The target is the biotin carboxyl carrier protein of acetyl-CoA carboxylase, from Bacillota.

Target sequence: MGVTHEAPQPAKEGTLVLSPTVGVFYSAPSPDARPFVEVGDQVKKGDTLCIIEAMKLMNEIPAELDGTVAEICVGNGQVVEFNQPLFRIV

Starting minibinder sequence: SIFSPREEIYAEIARLLFRQLLRELAAGVPKAEVRGHDQMYRGQFARLAADEPISPELRALFERNFAEIERLLNQ

Predicted complex (target, then binder):
């Protein structure tokens, strides 16, 4: 079974990258391509992190700051909502 | 499900967009702003419908949601 938290955790360090729209999260530019990023990767402002597709419109989501990808909060092919966390950058 | 696997994704998107607009109205977001978001979603659906065949069921889902939002915005 999964692990449950026993006590409140401190606020996680870093900056969340939030989805600007409802759509499907894609971790790579095509089905056969390597992911744009993986946990532990260094990114620079402007680097593409993912694509959110909303009814035929592809939105490339860039890093807004330099940092390290600490967490990828959603999975490839997952439908995401407005303001849903996608990445945590530290 | 009455939707194909591909259309099930669009149906989920439709439901989430509708829910988001309802959340905005409930949170007191100004109606002019909610109307702007609604117009954007209508445009996205129009693009989808122009690019590929849409089942009557998927079209009905979107159109029902748009009608309800329009009703709420005009209260």
């Amino acid at each position: 079974m999964g692990v449950t938290h026993e006590a409140p955790q401190p606020a996680k360090e870093g900056t969340l990258v939030l989805s600007p729209t409802v759509g499907v999260f894609y971790s790579a530019p095509s089905p056969d391509a390597r992911p744009f990023v993986e946990v532990g990767d260094q990114v620079k402002k402007g680097d593409t992190l993912c694509i959110i597709e909303a009814m035929k419109l592809m939105n490339e989501i860039p890093a807004e700051l330099d940092g390290t990808v600490a967490e990828i909060c959603v999975g490839n092919g997952q439908v995401v909502e407005f303001n849903q966390p996608l990445f945590r950058i530290v | 499900s009455i939707f194909s696997p591909r259309e099930e994704i669009y149906a989920e998107i439709a439901r989430l967009l509708f829910r988001q607009l309802l959340r905005e109205l409930a949170a007191g977001v100004p109606k002019a702003e909610v109307r702007g978001h609604d117009q954007m979603y209508r445009g996205q659906f129009a693009r989808l419908a122009a690019d590929e065949p849409i089942s009557p069921e998927l079209r009905a889902l979107f159109e029902r949601n748009f009608a309800e939002i329009e009703r709420l915005l005009n209260q």

All structures and changes in binding described here are computed rather than measured, and reflect how a predictive model judges each variant's interface.

The first trial introduces E12->F and E52->A into the starting binder. With these mutations in place, predicted binding falls sharply. In the starting design, E12 on the binder's first helix rests against target V79, while E52, in a binder loop, forms a salt bridge with target K56. The variant cannot be placed on the target with confidence, so its new contacts are unknown. Alanine cannot supply the ion pair, and phenylalanine may be awkward beside V79, but the two effects cannot be separated. The starting design remains the parent sequence, meaning the best design so far, on which each trial is built.

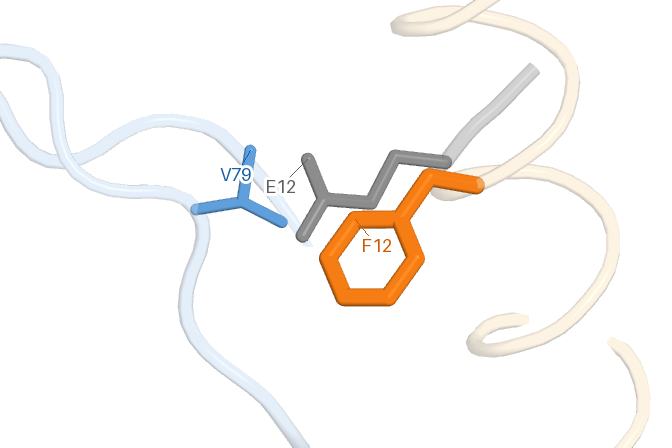
The E12->F mutation beside target V79, with the old side chain in gray, the new one in orange and the target in blue. Each close-up shows one of several predicted models, with close polar atoms joined by dashes; the text follows the consensus of the predictions, so the two can differ.

Carrying I9->K, L48->T and D51->E, the binder of the second trial is predicted to attach less firmly. I9, on the first helix, only grazes target V24 and V79, whereas lysine hydrogen bonds to the backbone of target G77. On the second helix, T48 trades the leucine's packing against target M55 for a hydrogen bond to that residue's backbone, and position 51 stays at the margin of target K56. The new polar bonds may be poor compensation for the lost nonpolar contact, since polar groups must shed water to form them. The mutations are not retained.

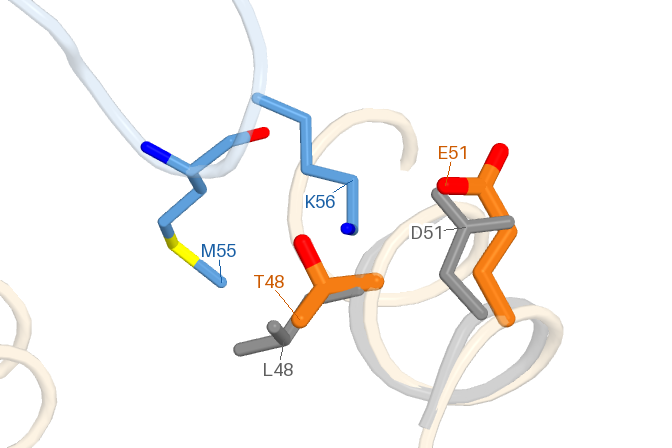
L48->T and D51->E near target M55 and K56, with the old binder superposed on the new pose.

As for Y41->F, tested in the third trial, the binder is expected to bind about as well as before. The tyrosine, on the second helix, lies against target F82; the phenylalanine gives up that contact and just brushes target M55. Neither the hydroxyl nor this particular contact with F82 seems essential at this stage, and the parent sequence is unchanged.

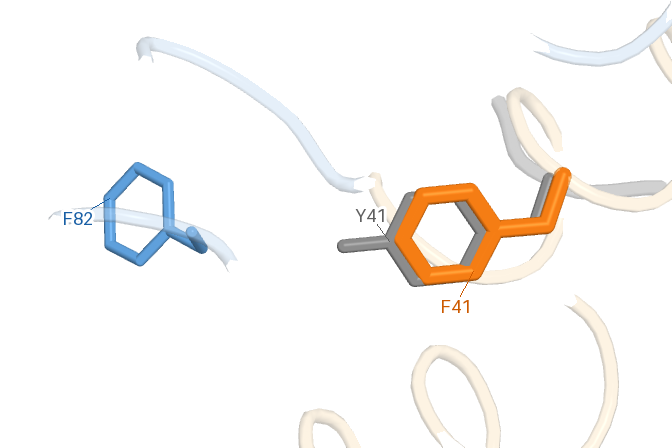
Y41->F shown with target F82.

In the fourth trial, the E12->R variant's computed affinity is maintained. Arginine leans on target V79 just as glutamate does. Because reversing the charge makes little difference, the contact probably depends on the aliphatic stem that both side chains share. The parent sequence keeps E12.

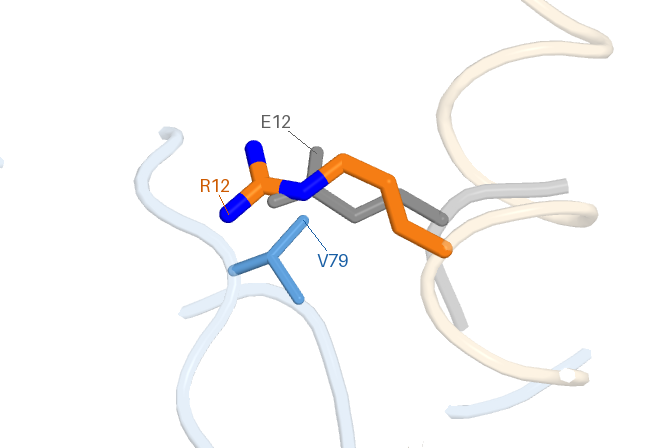
E12->R next to target V79.

The fifth trial pairs E12->W with M40->W, which is predicted to be highly detrimental to binding. M40, on the second helix, has no persistent contact with the target to lose, E12 sits against target V79, and the variant yields no reliable pose. Both variants with an aromatic residue at position 12 thus fare badly, suggesting that the site prefers a flexible chain to a bulky ring. Each carries a second mutation, however, so this remains an inference. The pair is discarded.

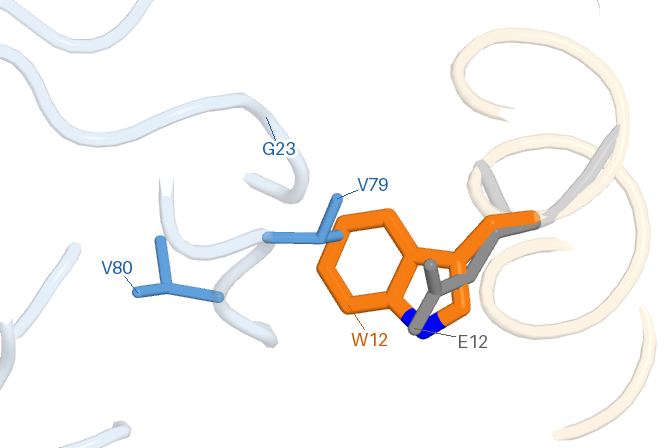
E12->W with target G23, V79 and V80, the variant being superposed on the earlier design's pose.

With I9->Y and Q44->M, in the sixth trial, modelled affinity falls steeply. In the parent sequence, I9 lies at the edge of target V24 and V79, and Q44, on the second helix, packs against target M55. The variant's position on the target is too uncertain to interpret. A large ring at position 9 or the loss of the amide at position 44 could be responsible, and neither mutation is kept.

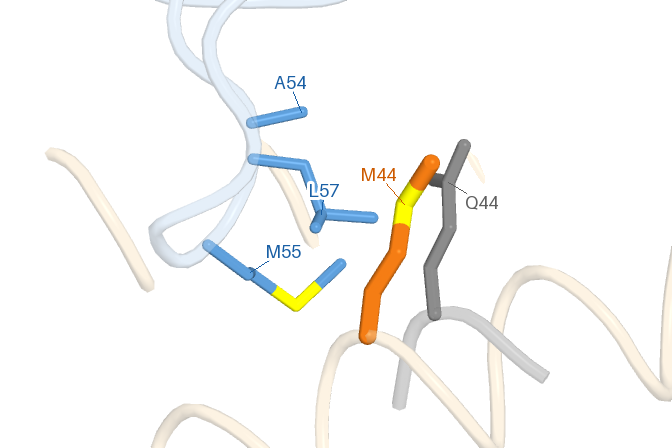
Q44->M alongside target A54, M55 and L57.

The seventh trial makes the single mutation Y41->A, and predicted binding falls. Alanine is too short to reach target F82 and finds no other lasting partner. Since phenylalanine also loses the F82 contact yet is tolerated, the likelier explanation is that position 41 needs a large ring, perhaps to fill space at the edge of the interface or to support the binder's helices. Y41 stays.

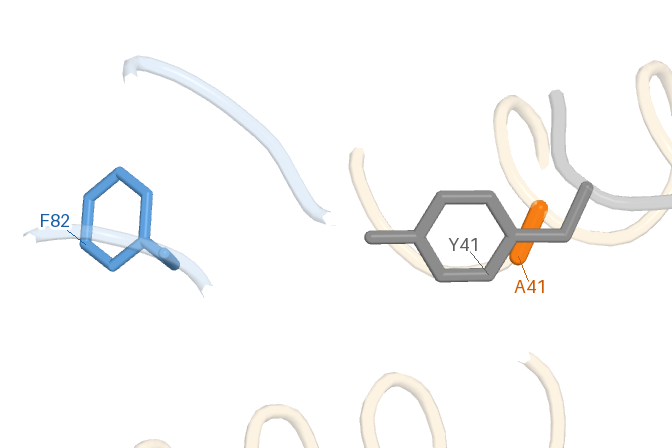
Y41->A shown with target F82.

Carrying R15->N, L17->Q and G43->A, the binder of the eighth trial is expected to attach more firmly. Q17, on the first helix, packs against target V22 as the leucine does, and positions 15 and 43 make no sustained target contact before or after. The contacts therefore do not account for the gain. Alanine favors helices more than glycine and may steady the second helix, but no mutation can be credited individually. All three enter the parent sequence.

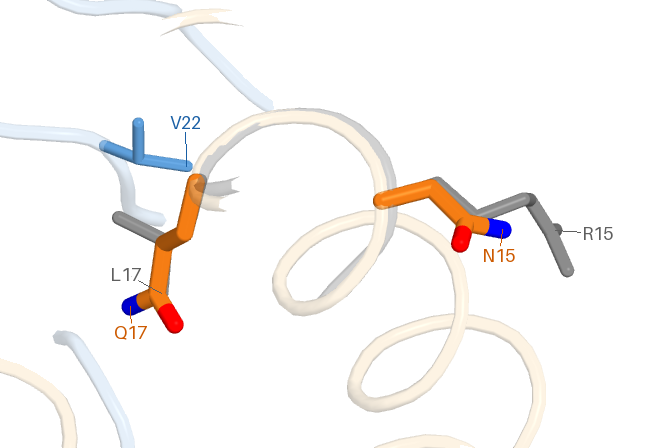
L17->Q and R15->N with target V22, the old binder being overlaid on the new pose.

The ninth trial combines R6->Q with L48->V, and the binder ends up binding better in the prediction. R6, early in the first helix, holds a positive charge close to target K56, whereas glutamine is neutral and makes no regular contact. Valine preserves the packing that L48 now makes against target M55 and K56. Relief of charge repulsion is a plausible cause, although it is not tested alone. Valine is similar in shape to the threonine tried earlier but remains nonpolar, which may suit M55 better. Both mutations are carried forward.

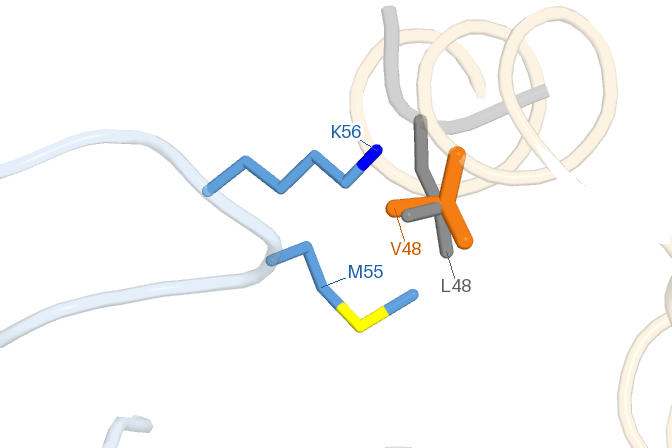
L48->V against target M55 and K56.

In the tenth trial, the F18->K variant's predicted affinity increases. Neither side chain at this first-helix position engages the target, but elsewhere binder Y41 gains a hydrogen bond to target T21. The effect appears to be indirect: replacing a hydrophobic ring with lysine may adjust how the helices sit and bring the tyrosine into position. K18 joins the parent sequence.

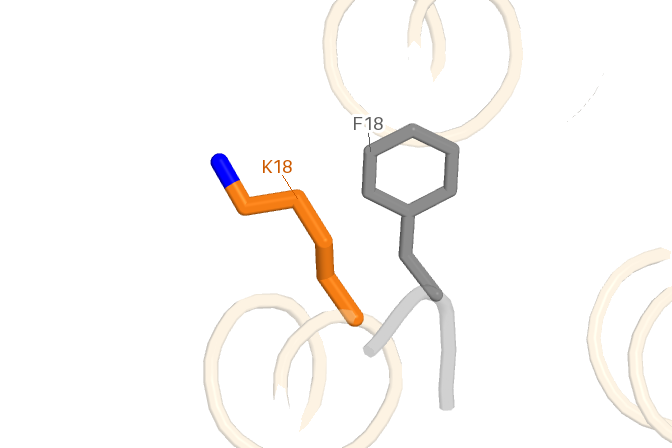
F18->K, with no target residue near enough to be drawn.

The eleventh trial brings together Y10->T, E12->R and Q44->M, a combination predicted to be strongly detrimental. Each position keeps its target partners: M55 for position 10 on the first helix, V79 for position 12, and A54 and M55 for position 44. Binder I13 even gains contacts with target G23 and A54. However, the bond from Y41 to target T21 disappears, as does the packing of V48 on target K56, which suggests a shifted fit. E12->R alone is neutral in an earlier background, so suspicion falls on the smaller residue at position 10 and on Q44->M, now present in two poor variants. None is adopted.

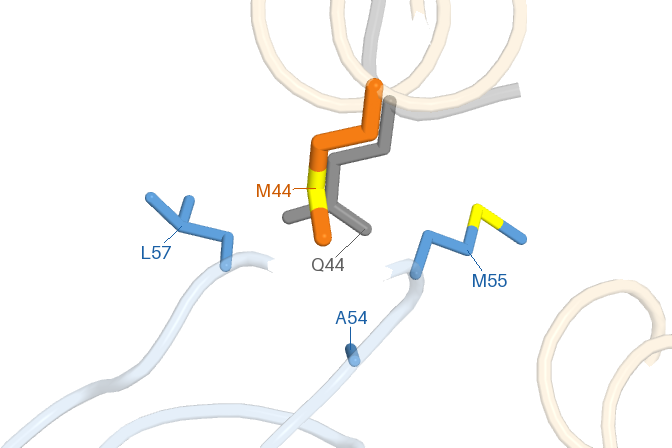
Q44->M among target A54, M55 and L57.

With R23->Q and Y41->L, in the twelfth trial, computed affinity falls. R23 on the first helix, which pairs with target E81 in the starting design, by now hydrogen bonds to target T4 and packs against it. The shorter glutamine scarcely reaches T4, and leucine at position 41 has no hydroxyl to offer target T21. Either loss could explain the result, and the parent sequence retains both original residues.

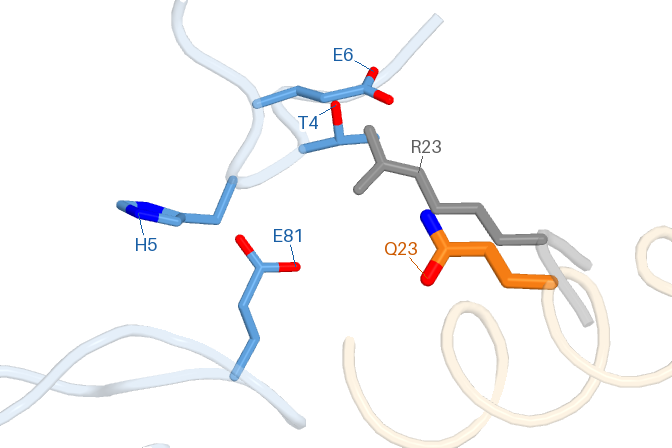
R23->Q near target T4, H5, E6 and E81.

The thirteenth trial applies R19->A and F62->Y, and predicted binding drops markedly. R19, on the first helix, forms a salt bridge with target E81 that alanine cannot replace. On the third helix, tyrosine still packs against target M55, although it brings a hydroxyl into a nonpolar contact. The bond between Y41 and target T21 is also lost. The missing salt bridge is the most evident cause, but F62->Y may contribute, and both mutations are set aside.

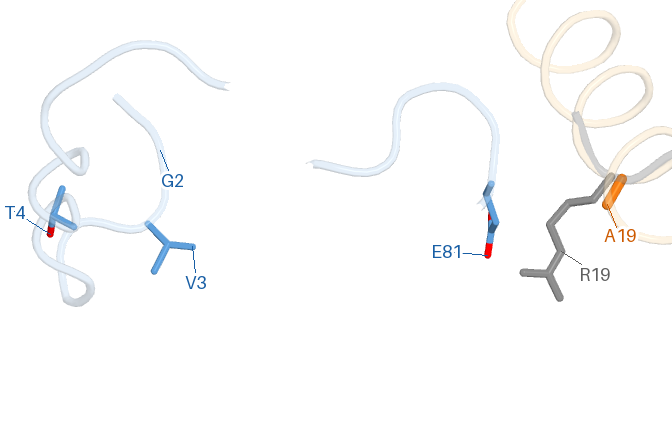
R19->A with target G2, V3, T4 and E81.

Carrying I13->M, the binder of the fourteenth trial is predicted to attach with about equal firmness. Isoleucine at this first-helix position spans target V22 and M55; methionine keeps both and adds target A54. The site apparently accepts another hydrophobic side chain of similar size, without rewarding the extra contact. I13 remains in the parent sequence.

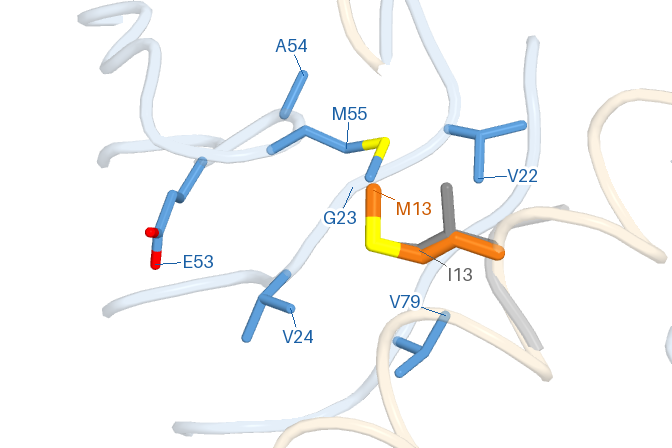
I13->M surrounded by target residues including V22, A54 and M55.

As for R19->H with E24->I, the fifteenth trial, the binder is expected to bind worse. Histidine, shorter than arginine and mostly uncharged, fails to maintain the salt bridge to target E81. Isoleucine at position 24, also on the first helix, loses the glutamate's glancing contact with target F82, and Y41 again parts from target T21. Both variants lacking R19 thus decline, which supports a role for its charge and reach without isolating it. The pair is not kept.

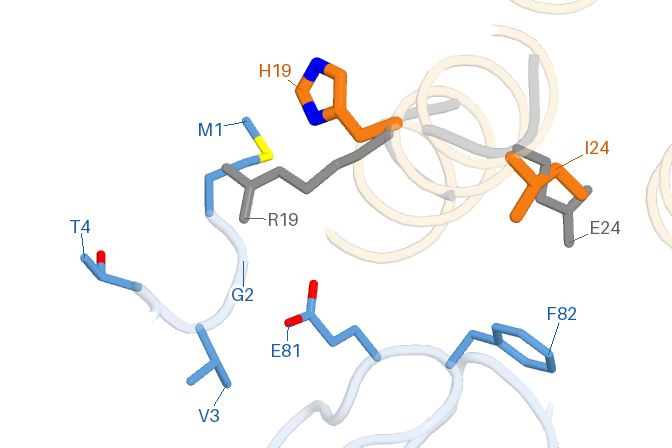
R19->H and E24->I near target residues including E81 and F82.

In the sixteenth trial, modelled affinity for the I13->L and L16->Q variant decreases greatly. In the parent sequence, I13 covers target V22 and M55, while L16, one helical turn away, covers target V22 and E81. No dependable pose emerges for the variant. Given the tolerance of methionine at position 13, a polar glutamine at position 16 is the more likely disruption, although leucine's different branching could also matter. The parent sequence stands.

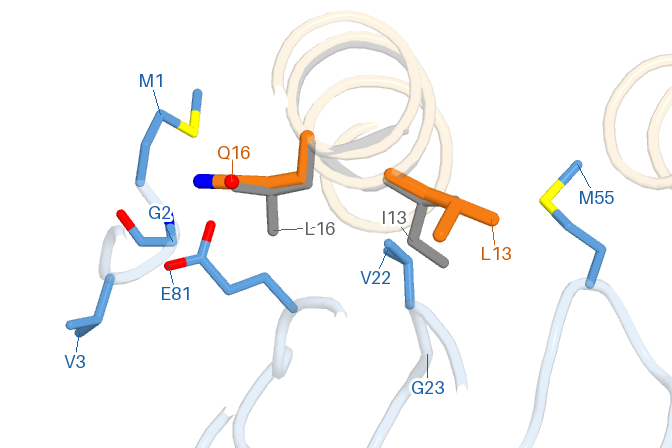
I13->L and L16->Q near target V22, G23, M55 and E81, with the variant superposed on the earlier design's pose.

The seventeenth trial introduces I9->M, D51->S and F62->M, which together are expected to be very unfavorable for binding. M9 makes fuller contact with target V24 than isoleucine does, S51 loses the aspartate's faint contact with target K56, and M62 still meets target M55. The bond from Y41 to target T21 is absent. These modest changes do not clearly explain so large a decline, though a flexible methionine may support the M55 site less well than a rigid ring. All three are dropped.

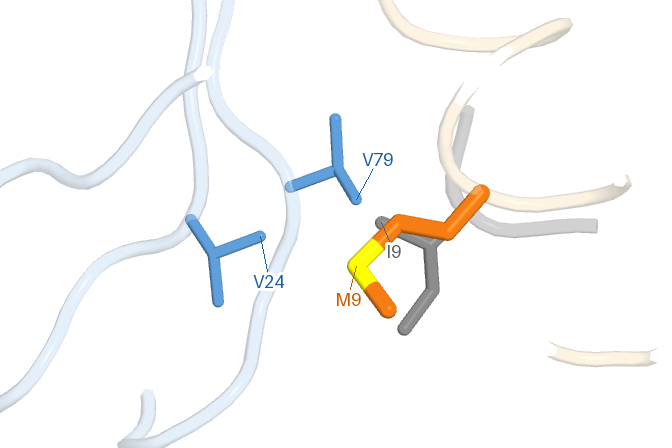
I9->M beside target V24 and V79.

With R23->D, in the eighteenth trial, predicted affinity falls. Aspartate still hydrogen bonds to target T4 but no longer packs against it, and it brings negative charge to the neighborhood of target E6 and E81. As with the earlier glutamine, the result suggests that arginine's length, and perhaps its charge, matters beyond the hydrogen bond alone. R23 is retained.

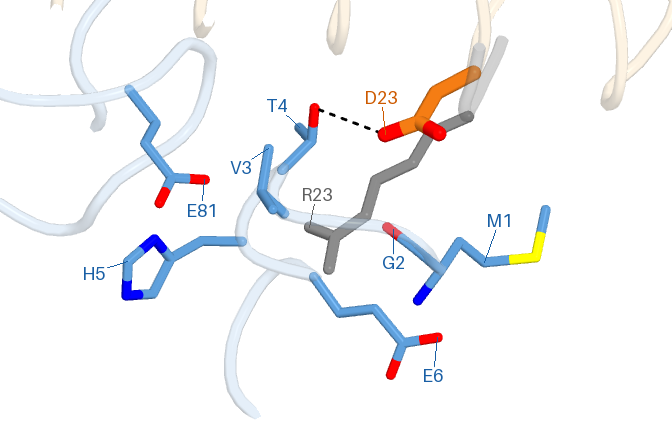
R23->D near target residues including T4, E6 and E81.

The best design overall is the one reached in the tenth trial, carrying R6->Q, R15->N, L17->Q, F18->K, G43->A and L48->V. Its interface is modelled with confidence, and it is predicted to bind far better than the starting design.

Final sequence: SIFSPQEEIYAEIANLQKRQLLRELAAGVPKAEVRGHDQMYRAQFARVAADEPISPELRALFERNFAEIERLLNQ

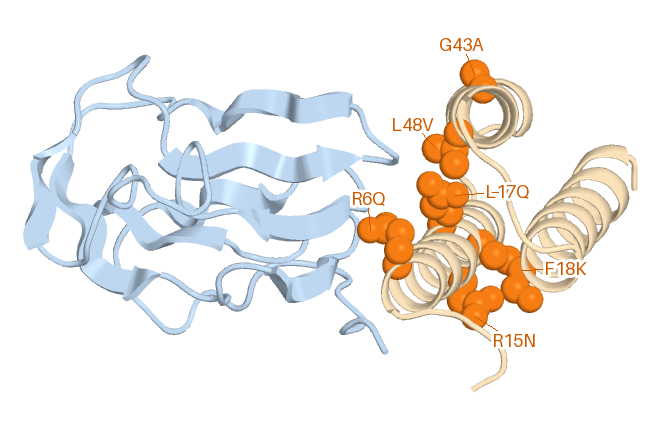
The whole final complex, with the target in pale blue, the binder in pale orange and side chains that differ from the start as orange spheres.

The predictions favor a binder that encloses target M55 and covers target V22 with largely nonpolar surface. Binder Y10, I13, Q44, F45, V48 and F62 surround M55, while I13, L16 and Q17 lie over V22, and Q20 rests on target F82. Position 13 accepts isoleucine or methionine. Positions 16 and 48 appear best kept hydrophobic, with the original rings at 10 and 62 and glutamine at 44, although these preferences come from combined mutations. Around this core, the favored design places R19 against target E81, R23 against target T4, the Y41 hydroxyl against target T21 and E52 against target K56. Position 12 takes a long, flexible side chain of either charge beside target V79, and away from the target, lysine is preferred to phenylalanine at position 18.

The same predictions argue against shortening either arginine or removing the ring at position 41 and, more tentatively, against aromatic bulk at position 12 or a positive charge at position 6 near target K56. Additional contacts alone do not ensure better predicted binding: the improving variants preserve the nonpolar core while changing residues mostly at its margins or outside the interface.